Researcher: The target is the bacterial UPF0102 protein Sulba_0188.

Target sequence: MSVKIGKEAEERACAYLEDEGYAILERNFYSKFGEIDVIALKESTLHFCEVKYSKRYDPIVRITPAKMQKIIKTIHYYLLTHKTRYDYQMDAILITNEKIEIIKNISY

Starting minibinder: RIPYQRLGEEKFESDEEFARARERYSEEIREYLKEEFGGGEPVSEEDKREIDEFIEDYFAILGEAARRERRRRQ

Backbone model:
């Protein structure tokens, strides 16, 4: 995905999350192990979100095992370095030309 | 609760107290991360090195925060 398309998708994802009652805590959180596109909070749960853009709707979230491990390591780096009492989950934000959808609980 | 979330809530009155907490909690944190990174399988040697880096980074950050907190309370 091109840098311009990726930035627009992340902005759309954050706007959608805010409309759905999420508070955006971080965008593009980086660690030495990987990165998280969006970290959001809703109802005392941290949502570590991956933003995926495609032209056609595809409800199947495809993240390689290697990328999934990098995301998990980065989640724990965030949790390890921040004082938080919240539960957490990993979600995907699917963005097409026509709609945005949250796919919840995409980790193992 | 995640072990390092519990430890992050503790207050440390000295560097010596912090060092004892590090020694006490490091193995619990290591075992937790092995479970998380391995998904039920034994972790690789690379994962073990990364876990050691996590723990080192965590206690460096926590120690600095604890020293800063002590200065603020004085």
């Amino acid at each position: 995905m091109s840098v311009k398309i990726g930035k627009e998708a992340e902005e759309r994802a954050c706007a959608y999350l805010e409309d759905e009652g999420y508070a955006i805590l971080e965008r593009n959180f980086y660690s030495k192990f990987g990165e998280i596109d969006v970290i959001a909070l809703k109802e005392s749960t941290l949502h570590f979100c991956e933003v995926k853009y495609s032209k056609r709707y595809d409800p199947i979230v495809r993240i390689t095992p290697a990328k999934m491990q990098k995301i998990i390591k980065t989640i724990h780096y965030y949790l390890l370095t921040h004082k938080t009492r919240y539960d957490y989950q990993m979600d995907a934000i699917l963005i097409t030309n026509e709609k945005i959808e949250i796919i919840k609980n995409i980790s193992y | 609760r995640i072990p390092y979330q519990r430890l992050g809530e503790e207050k440390f009155e000295s560097d010596e107290e912090f060092a004892r907490a590090r020694e006490r909690y490091s193995e619990e944190i290591r075992e937790y991360l092995k479970e998380e990174f391995g998904g039920g399988e034994p972790v690789s040697e690379e994962d073990k090195r990364e876990i050691d880096e996590f723990i080192e980074d965590y206690f460096a950050i926590l120690g600095e925060a604890a020293r800063r907190e002590r200065r603020r309370r004085q």

All structures and binding outcomes here come from computation, not from experiment.

Would I61E be predicted to tighten or loosen the grip on the target?

Modeller: Neither, likely. Ile61, in the binder's third helix, rests against the target's Thr81, while glutamate finds no lasting partner. That contact seems dispensable, but nothing is gained overall, so the starting design remains the reference for comparison.

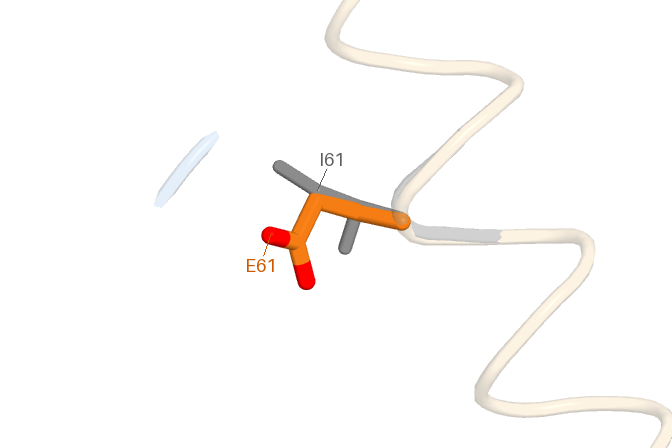
Close-up of I61E, with the old side chain gray and the new one orange; target residues, blue in these views, are too distant to appear. Each close-up shows one of several predicted models, with close polar atoms joined by dashes; the text goes by what most predictions agree on, which may be fewer bonds.

Researcher: What is your best estimate of whether Y58Q strengthens, weakens or preserves binding?

Modeller: Weakens, by this estimate. Tyr58, on the same helix, lies against the target's Leu80, and with glutamine the complex cannot be placed reliably. A polar amide is probably a poor cover for that greasy side chain.

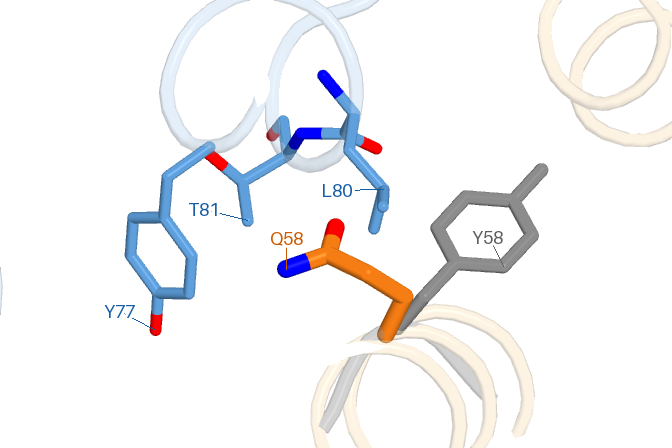
Y58Q laid onto the reference pose, with target residues Tyr77, Leu80 and Thr81.

Researcher: Does F37Y reduce the binder's predicted affinity?

Modeller: Yes, it reduces it. Phe37, in the binder's second helix, sits against the target's Lys73 and His76, and its backbone hydrogen-bonds to Gln69. The tyrosine variant has no dependable binding mode. The added hydroxyl may lack room or a partner.

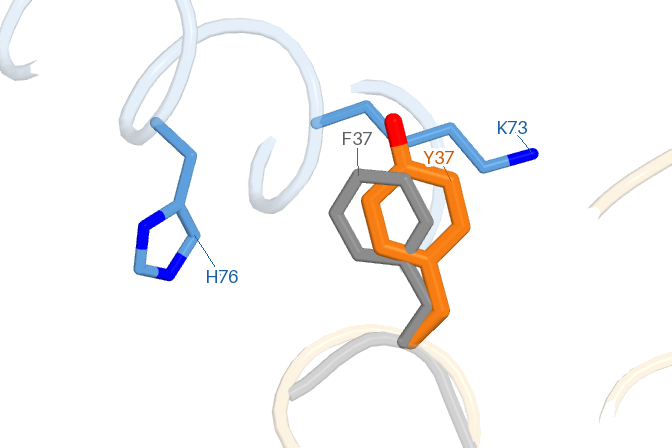
F37Y laid onto the reference pose, beside the target's Lys73 and His76.

Researcher: Would F37L, at the same position, tighten or loosen the modelled grip?

Modeller: Loosen it. Leucine keeps the position hydrophobic, yet the placement is again uncertain. Taken with tyrosine, this suggests that the surface at the target's Lys73 and His76 suits a flat, wholly nonpolar ring. Phe37 stays.

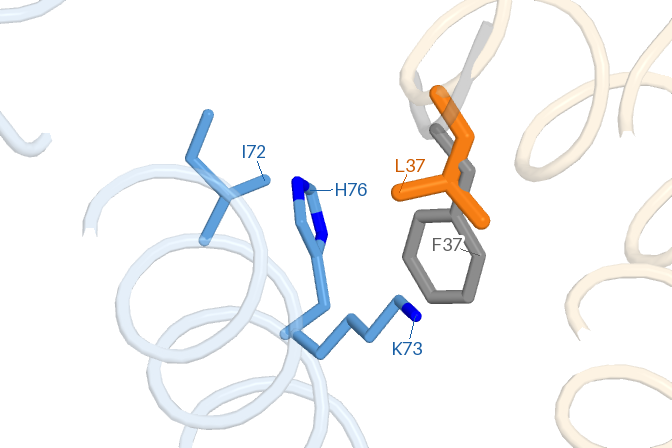
F37L laid onto the reference pose, with the target's Ile72, Lys73 and His76.

Researcher: What do you expect Y4M to do to binding?

Modeller: Weaken it, by this estimate. Tyr4, in the binder's opening loop, hydrogen-bonds to the target's His76 and leans on Leu79 and Leu80. Methionine gives no trustworthy pose. It could suit the leucines, but it has no hydroxyl to offer the histidine, which may be part of the cost.

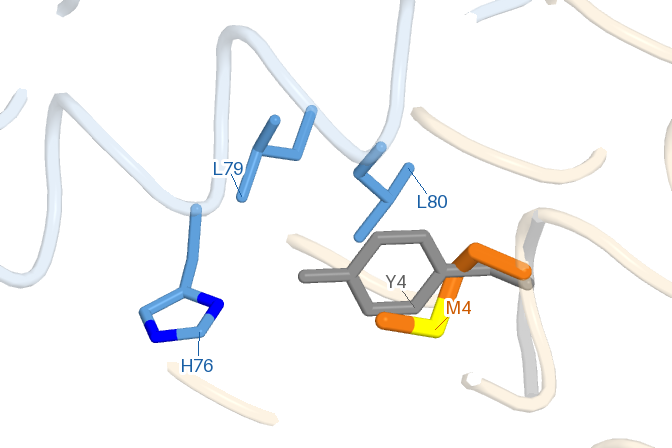
Y4M laid onto the reference pose, near the target's His76, Leu79 and Leu80.

Researcher: Does A65R reduce the predicted affinity?

Modeller: No, it raises it. Ala65, in the third helix, makes no consistent contact, whereas the longer arginine just grazes the target's Leu80 and Lys83. Elsewhere, binder Tyr4 settles against the target's His76, and binder Glu50 stops packing against Lys73. Such light touches don't fully explain the gain. This variant becomes the reference.

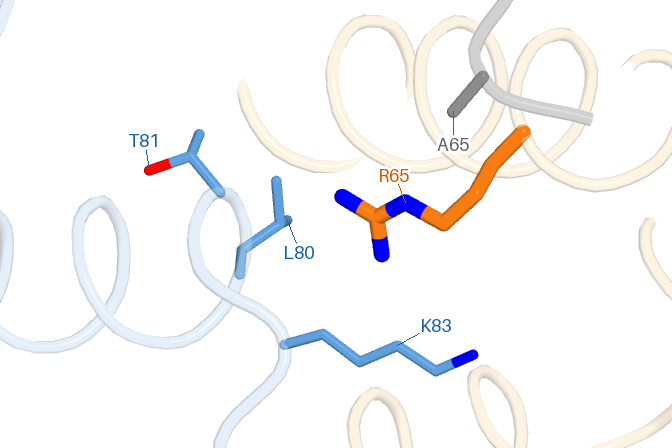
A65R with the target's Leu80, Thr81 and Lys83.

Researcher: With Arg65 in the binder, would Y4M be expected to tighten or loosen the grip?

Modeller: Loosen it, by a wide margin. In this reference Tyr4 both hydrogen-bonds to the target's His76 and packs against it, as well as against Leu79 and Leu80. Methionine again leaves the pose unresolved, so Arg65 does not appear to compensate for losing the tyrosine.

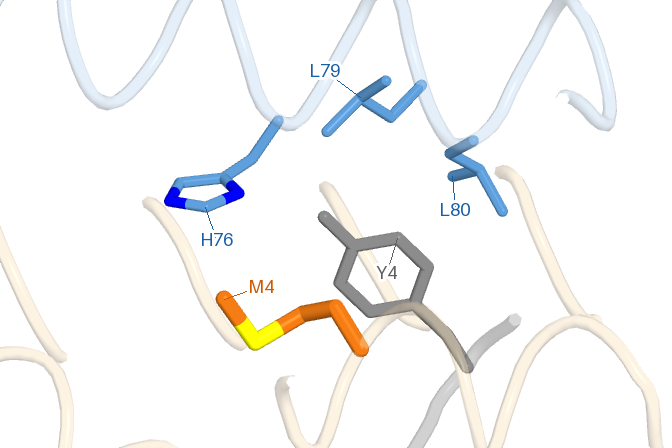
Y4M beside target residues His76, Leu79 and Leu80.

Researcher: By your best estimate, does I2K strengthen, weaken or preserve binding?

Modeller: Weakens, by this estimate. Ile2, in the opening loop, only brushes the target's Leu79 and Tyr88, yet with lysine no convincing complex emerges. A long, positively charged side chain may be unwelcome beside those largely nonpolar residues.

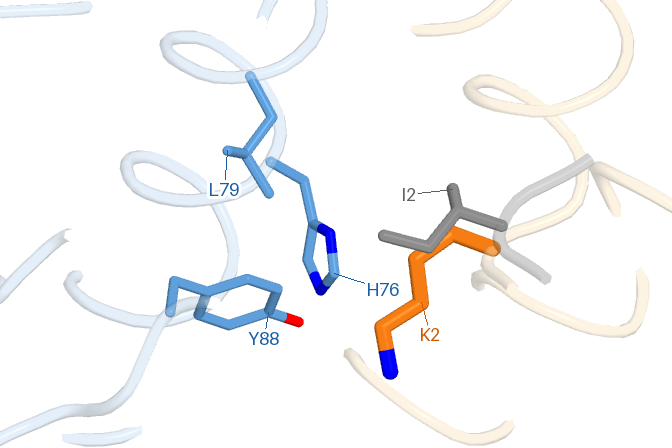
I2K with the target's His76, Leu79 and Tyr88.

Researcher: Does Y32Q lower the computed affinity?

Modeller: Yes, it lowers it. Tyr32, in the second helix, is another binder ring lying against the target's His76. With glutamine the binder's position becomes doubtful, perhaps because a flexible amide cannot replace that broad face.

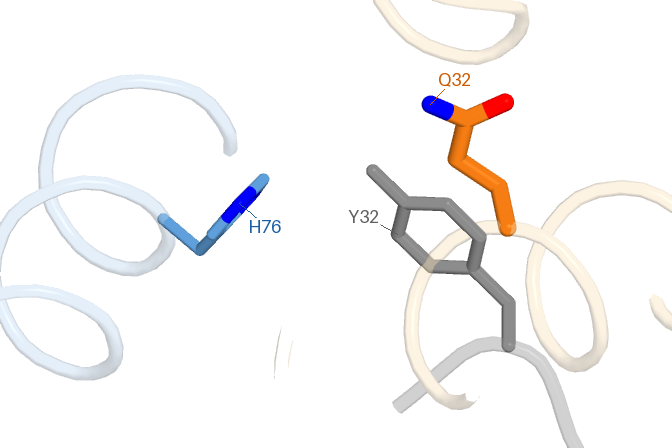
Y32Q next to the target's His76.

Researcher: Would F54L tighten or loosen the predicted grip?

Modeller: Neither, likely. Phe54, in the third helix, touches the target's Phe33, His76, Tyr77 and Leu80, and leucine keeps all but His76. Binder Tyr4 also loses its packing on His76, while binder Ile2 closes on Tyr88 and binder Gln5 bonds to the Tyr86 backbone. Hydrophobic bulk seems enough here, but without a gain the reference keeps Phe54.

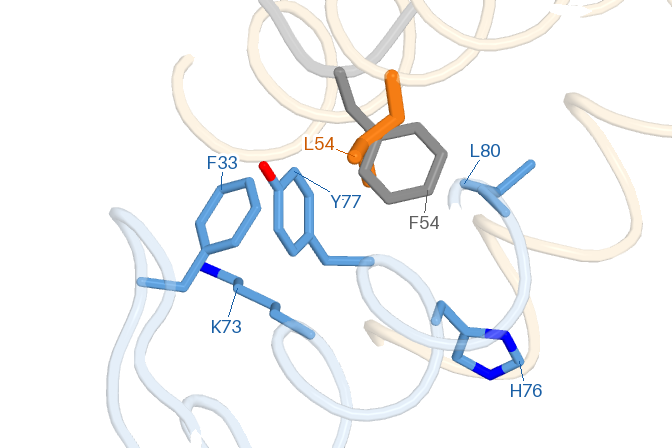
F54L among the target's Phe33, Lys73, His76, Tyr77 and Leu80.

Researcher: What is your estimate for binding with Q5H?

Modeller: It weakens, by this estimate. Gln5, in the first helix, hydrogen-bonds to the backbone of the target's Thr84, and histidine yields no reliable pose. Histidine can form hydrogen bonds too, but its stiffer ring may not meet that loop at the same angle.

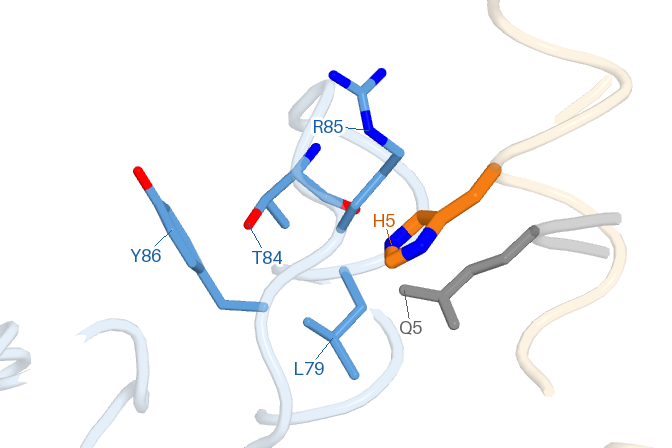
Q5H with the target's Leu79, Thr84, Arg85 and Tyr86.

Researcher: Does Y58L reduce the predicted affinity?

Modeller: No, it raises it. Where tyrosine meets only the target's Leu80, leucine also reaches Tyr77. Binder Leu7 comes onto Leu80, and binder Ile2 and Gln5 engage Tyr88 and the Tyr86 backbone, although the binder's hydrogen bond to Gln69 and its Asp47 salt bridge to Lys73 disappear. Given the glutamine result, position 58 seems to favor a compact nonpolar side chain. Leu58 joins Arg65 in the reference.

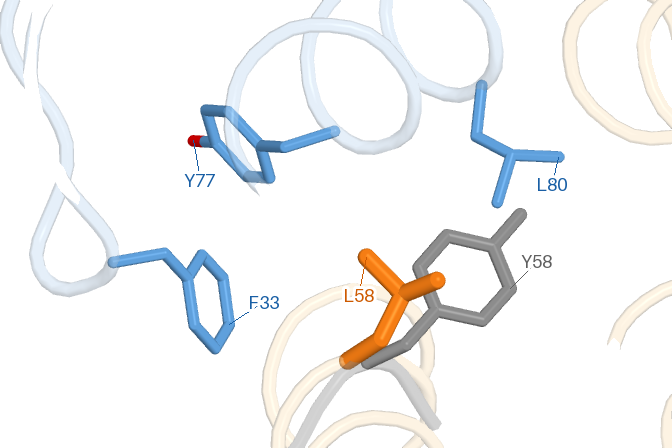
Y58L with the target's Phe33, Tyr77 and Leu80, the old binder laid onto the new pose.

Researcher: Would L7Y tighten or loosen the grip in the model?

Modeller: Tighten it. Both side chains pack against the target's Leu80 from the first helix, and the larger ring may cover it better. Binder Arg6 also comes to rest on the target's Arg85, while binder Tyr4 loses its packing with Leu79 and binder Glu9 with Lys83. Tyr7 is carried into the reference.

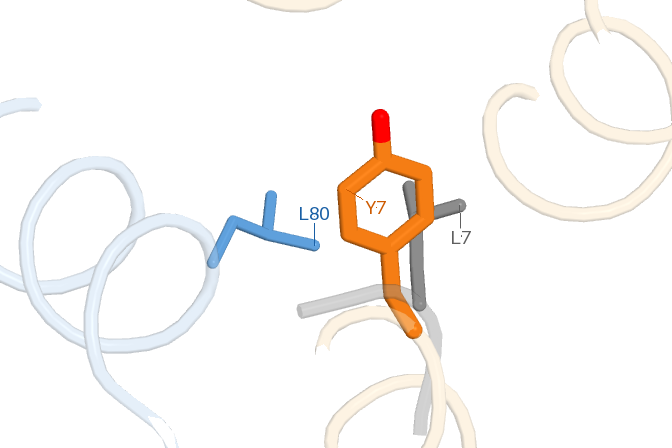
L7Y beside the target's Leu80.

Researcher: Could you estimate whether E36I strengthens, weakens or preserves binding?

Modeller: Weakens it greatly, by this estimate. Glu36, in the second helix, hydrogen-bonds to the target's His76 and Tyr88 and packs against Ile72 and His76. Isoleucine keeps only the packing on His76, and the binder shifts. Binder Tyr32 picks up a bond to His76, but binder Ile2, Tyr4 and Gln5 all lose contacts. The carboxylate probably holds the binder in register, which a hydrocarbon cannot do in the same way.

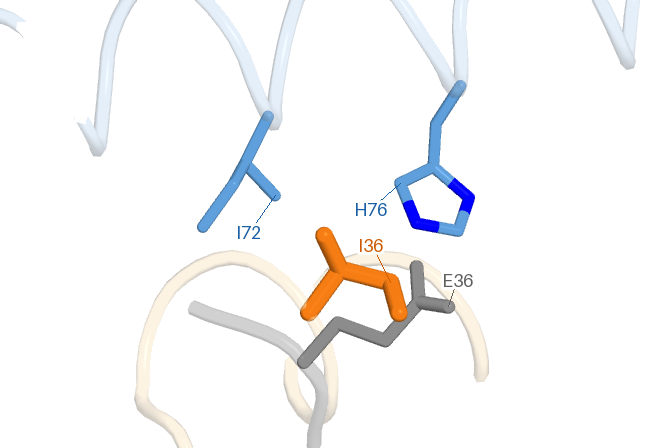
E36I with the target's Ile72 and His76, the old binder laid onto the new pose.

Researcher: Does R6Q reduce the expected affinity?

Modeller: Yes, sharply. Arg6, in the first helix, lies against the target's Arg85, so removing a like charge might look helpful, but glutamine leaves no credible pose. Arginines can stack despite their charge, and that may matter here, though the contacts don't account for so large a drop.

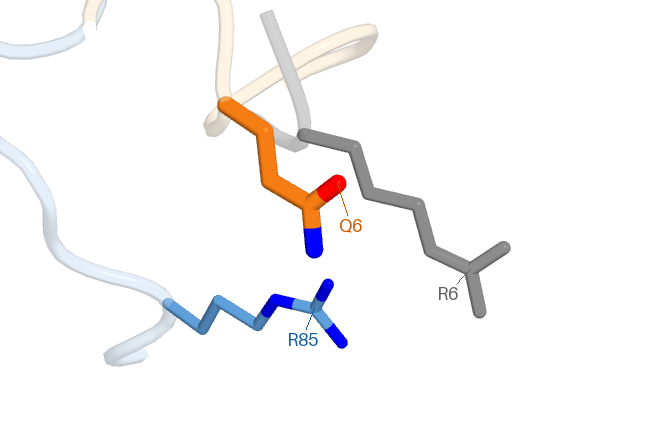
R6Q laid onto the reference pose, next to the target's Arg85.

Researcher: Would Y4T be predicted to tighten or loosen the grip?

Modeller: Loosen it. Threonine keeps tyrosine's hydrogen bond to the target's His76 and its packing with His76 and Leu80, but binder Gln5 and Arg6 no longer rest on Arg85. Taken with methionine, this suggests that neither a hydroxyl nor hydrophobic bulk is enough alone. Tyrosine supplies both.

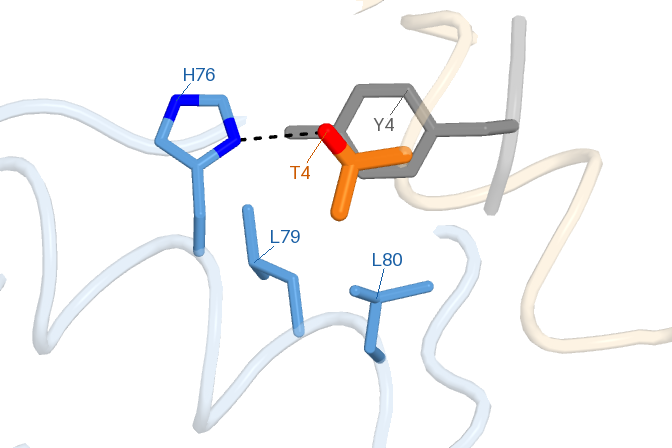
Y4T with the target's His76, Leu79 and Leu80.

Researcher: What is your best estimate for the effect of Y7V on binding?

Modeller: It weakens it, by this estimate. Tyr7 sits against the target's Leu80, which valine scarcely reaches. Binder Arg65 gains a bond to the target's Thr81 backbone, while binder Gln5 loses its packing on Arg85. Tyrosine beats both leucine and valine, so size and reach probably count here.

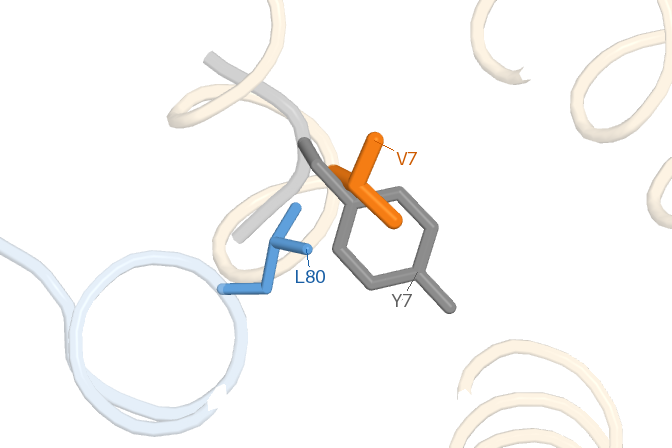
Y7V near the target's Leu80.

Researcher: Does E9A reduce the modelled affinity?

Modeller: Yes, by a lot. Glu9, in the first helix, forms a salt bridge with the target's Arg85, whereas alanine merely skims Lys83. That target loop is positively charged, so losing the acid beside it is the likely cost.

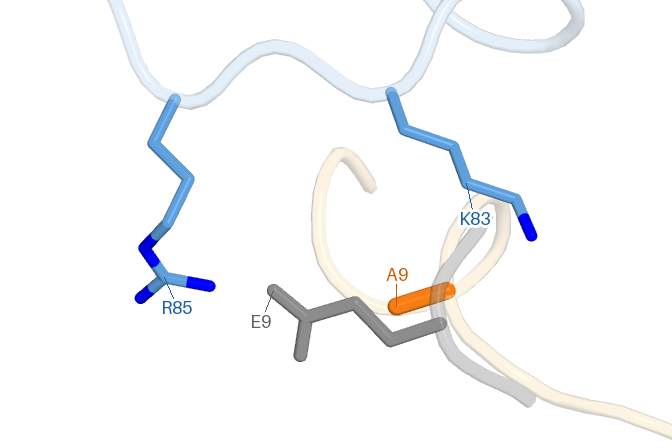
E9A with the target's Lys83 and Arg85.

Researcher: Would I2N tighten or loosen the predicted grip?

Modeller: Tighten it. Isoleucine packs against the target's Tyr88, while asparagine rests on Leu79 and hydrogen-bonds to the backbone of Thr84 and Tyr86. Binder Gln5 trades its bond to Tyr86 for bonds to Asp87 and the Arg85 backbone. Binder Tyr4 regains Leu79, and binder Arg6 stops packing on Arg85. A short, neutral amide can both donate and accept hydrogen bonds, which may explain why it suits this loop when lysine does not. This variant becomes the reference.

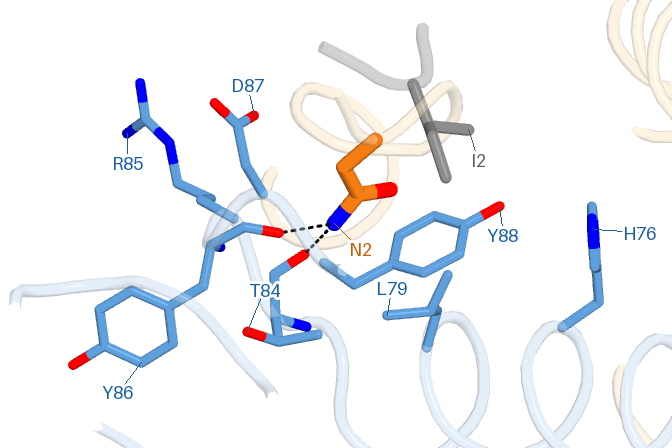
I2N with the target's His76, Leu79, Tyr88 and the stretch from Thr84 to Asp87.

Researcher: Which design comes out best overall?

Modeller: That one, carrying I2N, L7Y, Y58L and A65R. It is predicted to bind far better than the start, with a confidently modelled interface.

Final sequence: RNPYQRYGEEKFESDEEFARARERYSEEIREYLKEEFGGGEPVSEEDKREIDEFIEDLFAILGERARRERRRRQ

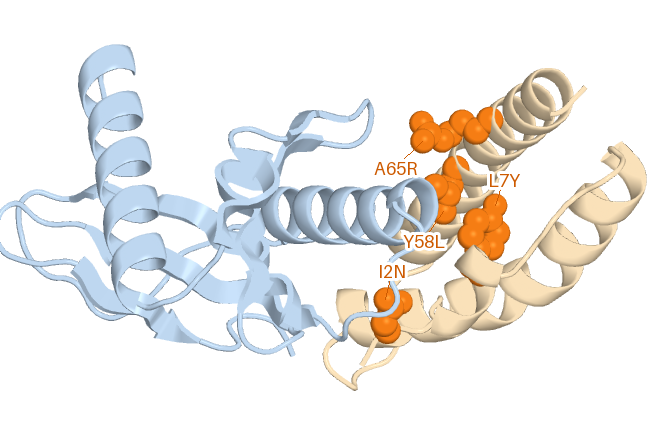
The whole final complex, with the target pale blue, the binder pale orange and the side chains that differ from the start as orange spheres.

Researcher: What does this target want from a binder?

Modeller: The predictions favor close cover of the target helix bearing His76 and Leu80. Around His76, they prefer the binder's Tyr4, Tyr32 and Phe37 rings, with Glu36 bonding to the target's His76 and Tyr88. Over Leu80, they favor a large ring at binder position 7 and leucine at 58. Binder position 54 accepts phenylalanine or leucine against the target's Phe33, and 61 tolerates glutamate. Arginine at 65 helps, and ends up bonded to the target's Thr81 backbone.

Along the target's loop from Lys83 to Asp87, they favor amides at binder positions 2 and 5 that can bond to its backbone. They also favor keeping binder Arg6 and Glu9, although neither holds a steady contact in the final model.

The changes to avoid, on these predictions, are removing the charges at binder positions 6, 9 and 36, replacing the rings at 4, 32 and 37, shrinking 7, and putting lysine at 2, histidine at 5 or glutamine at 58.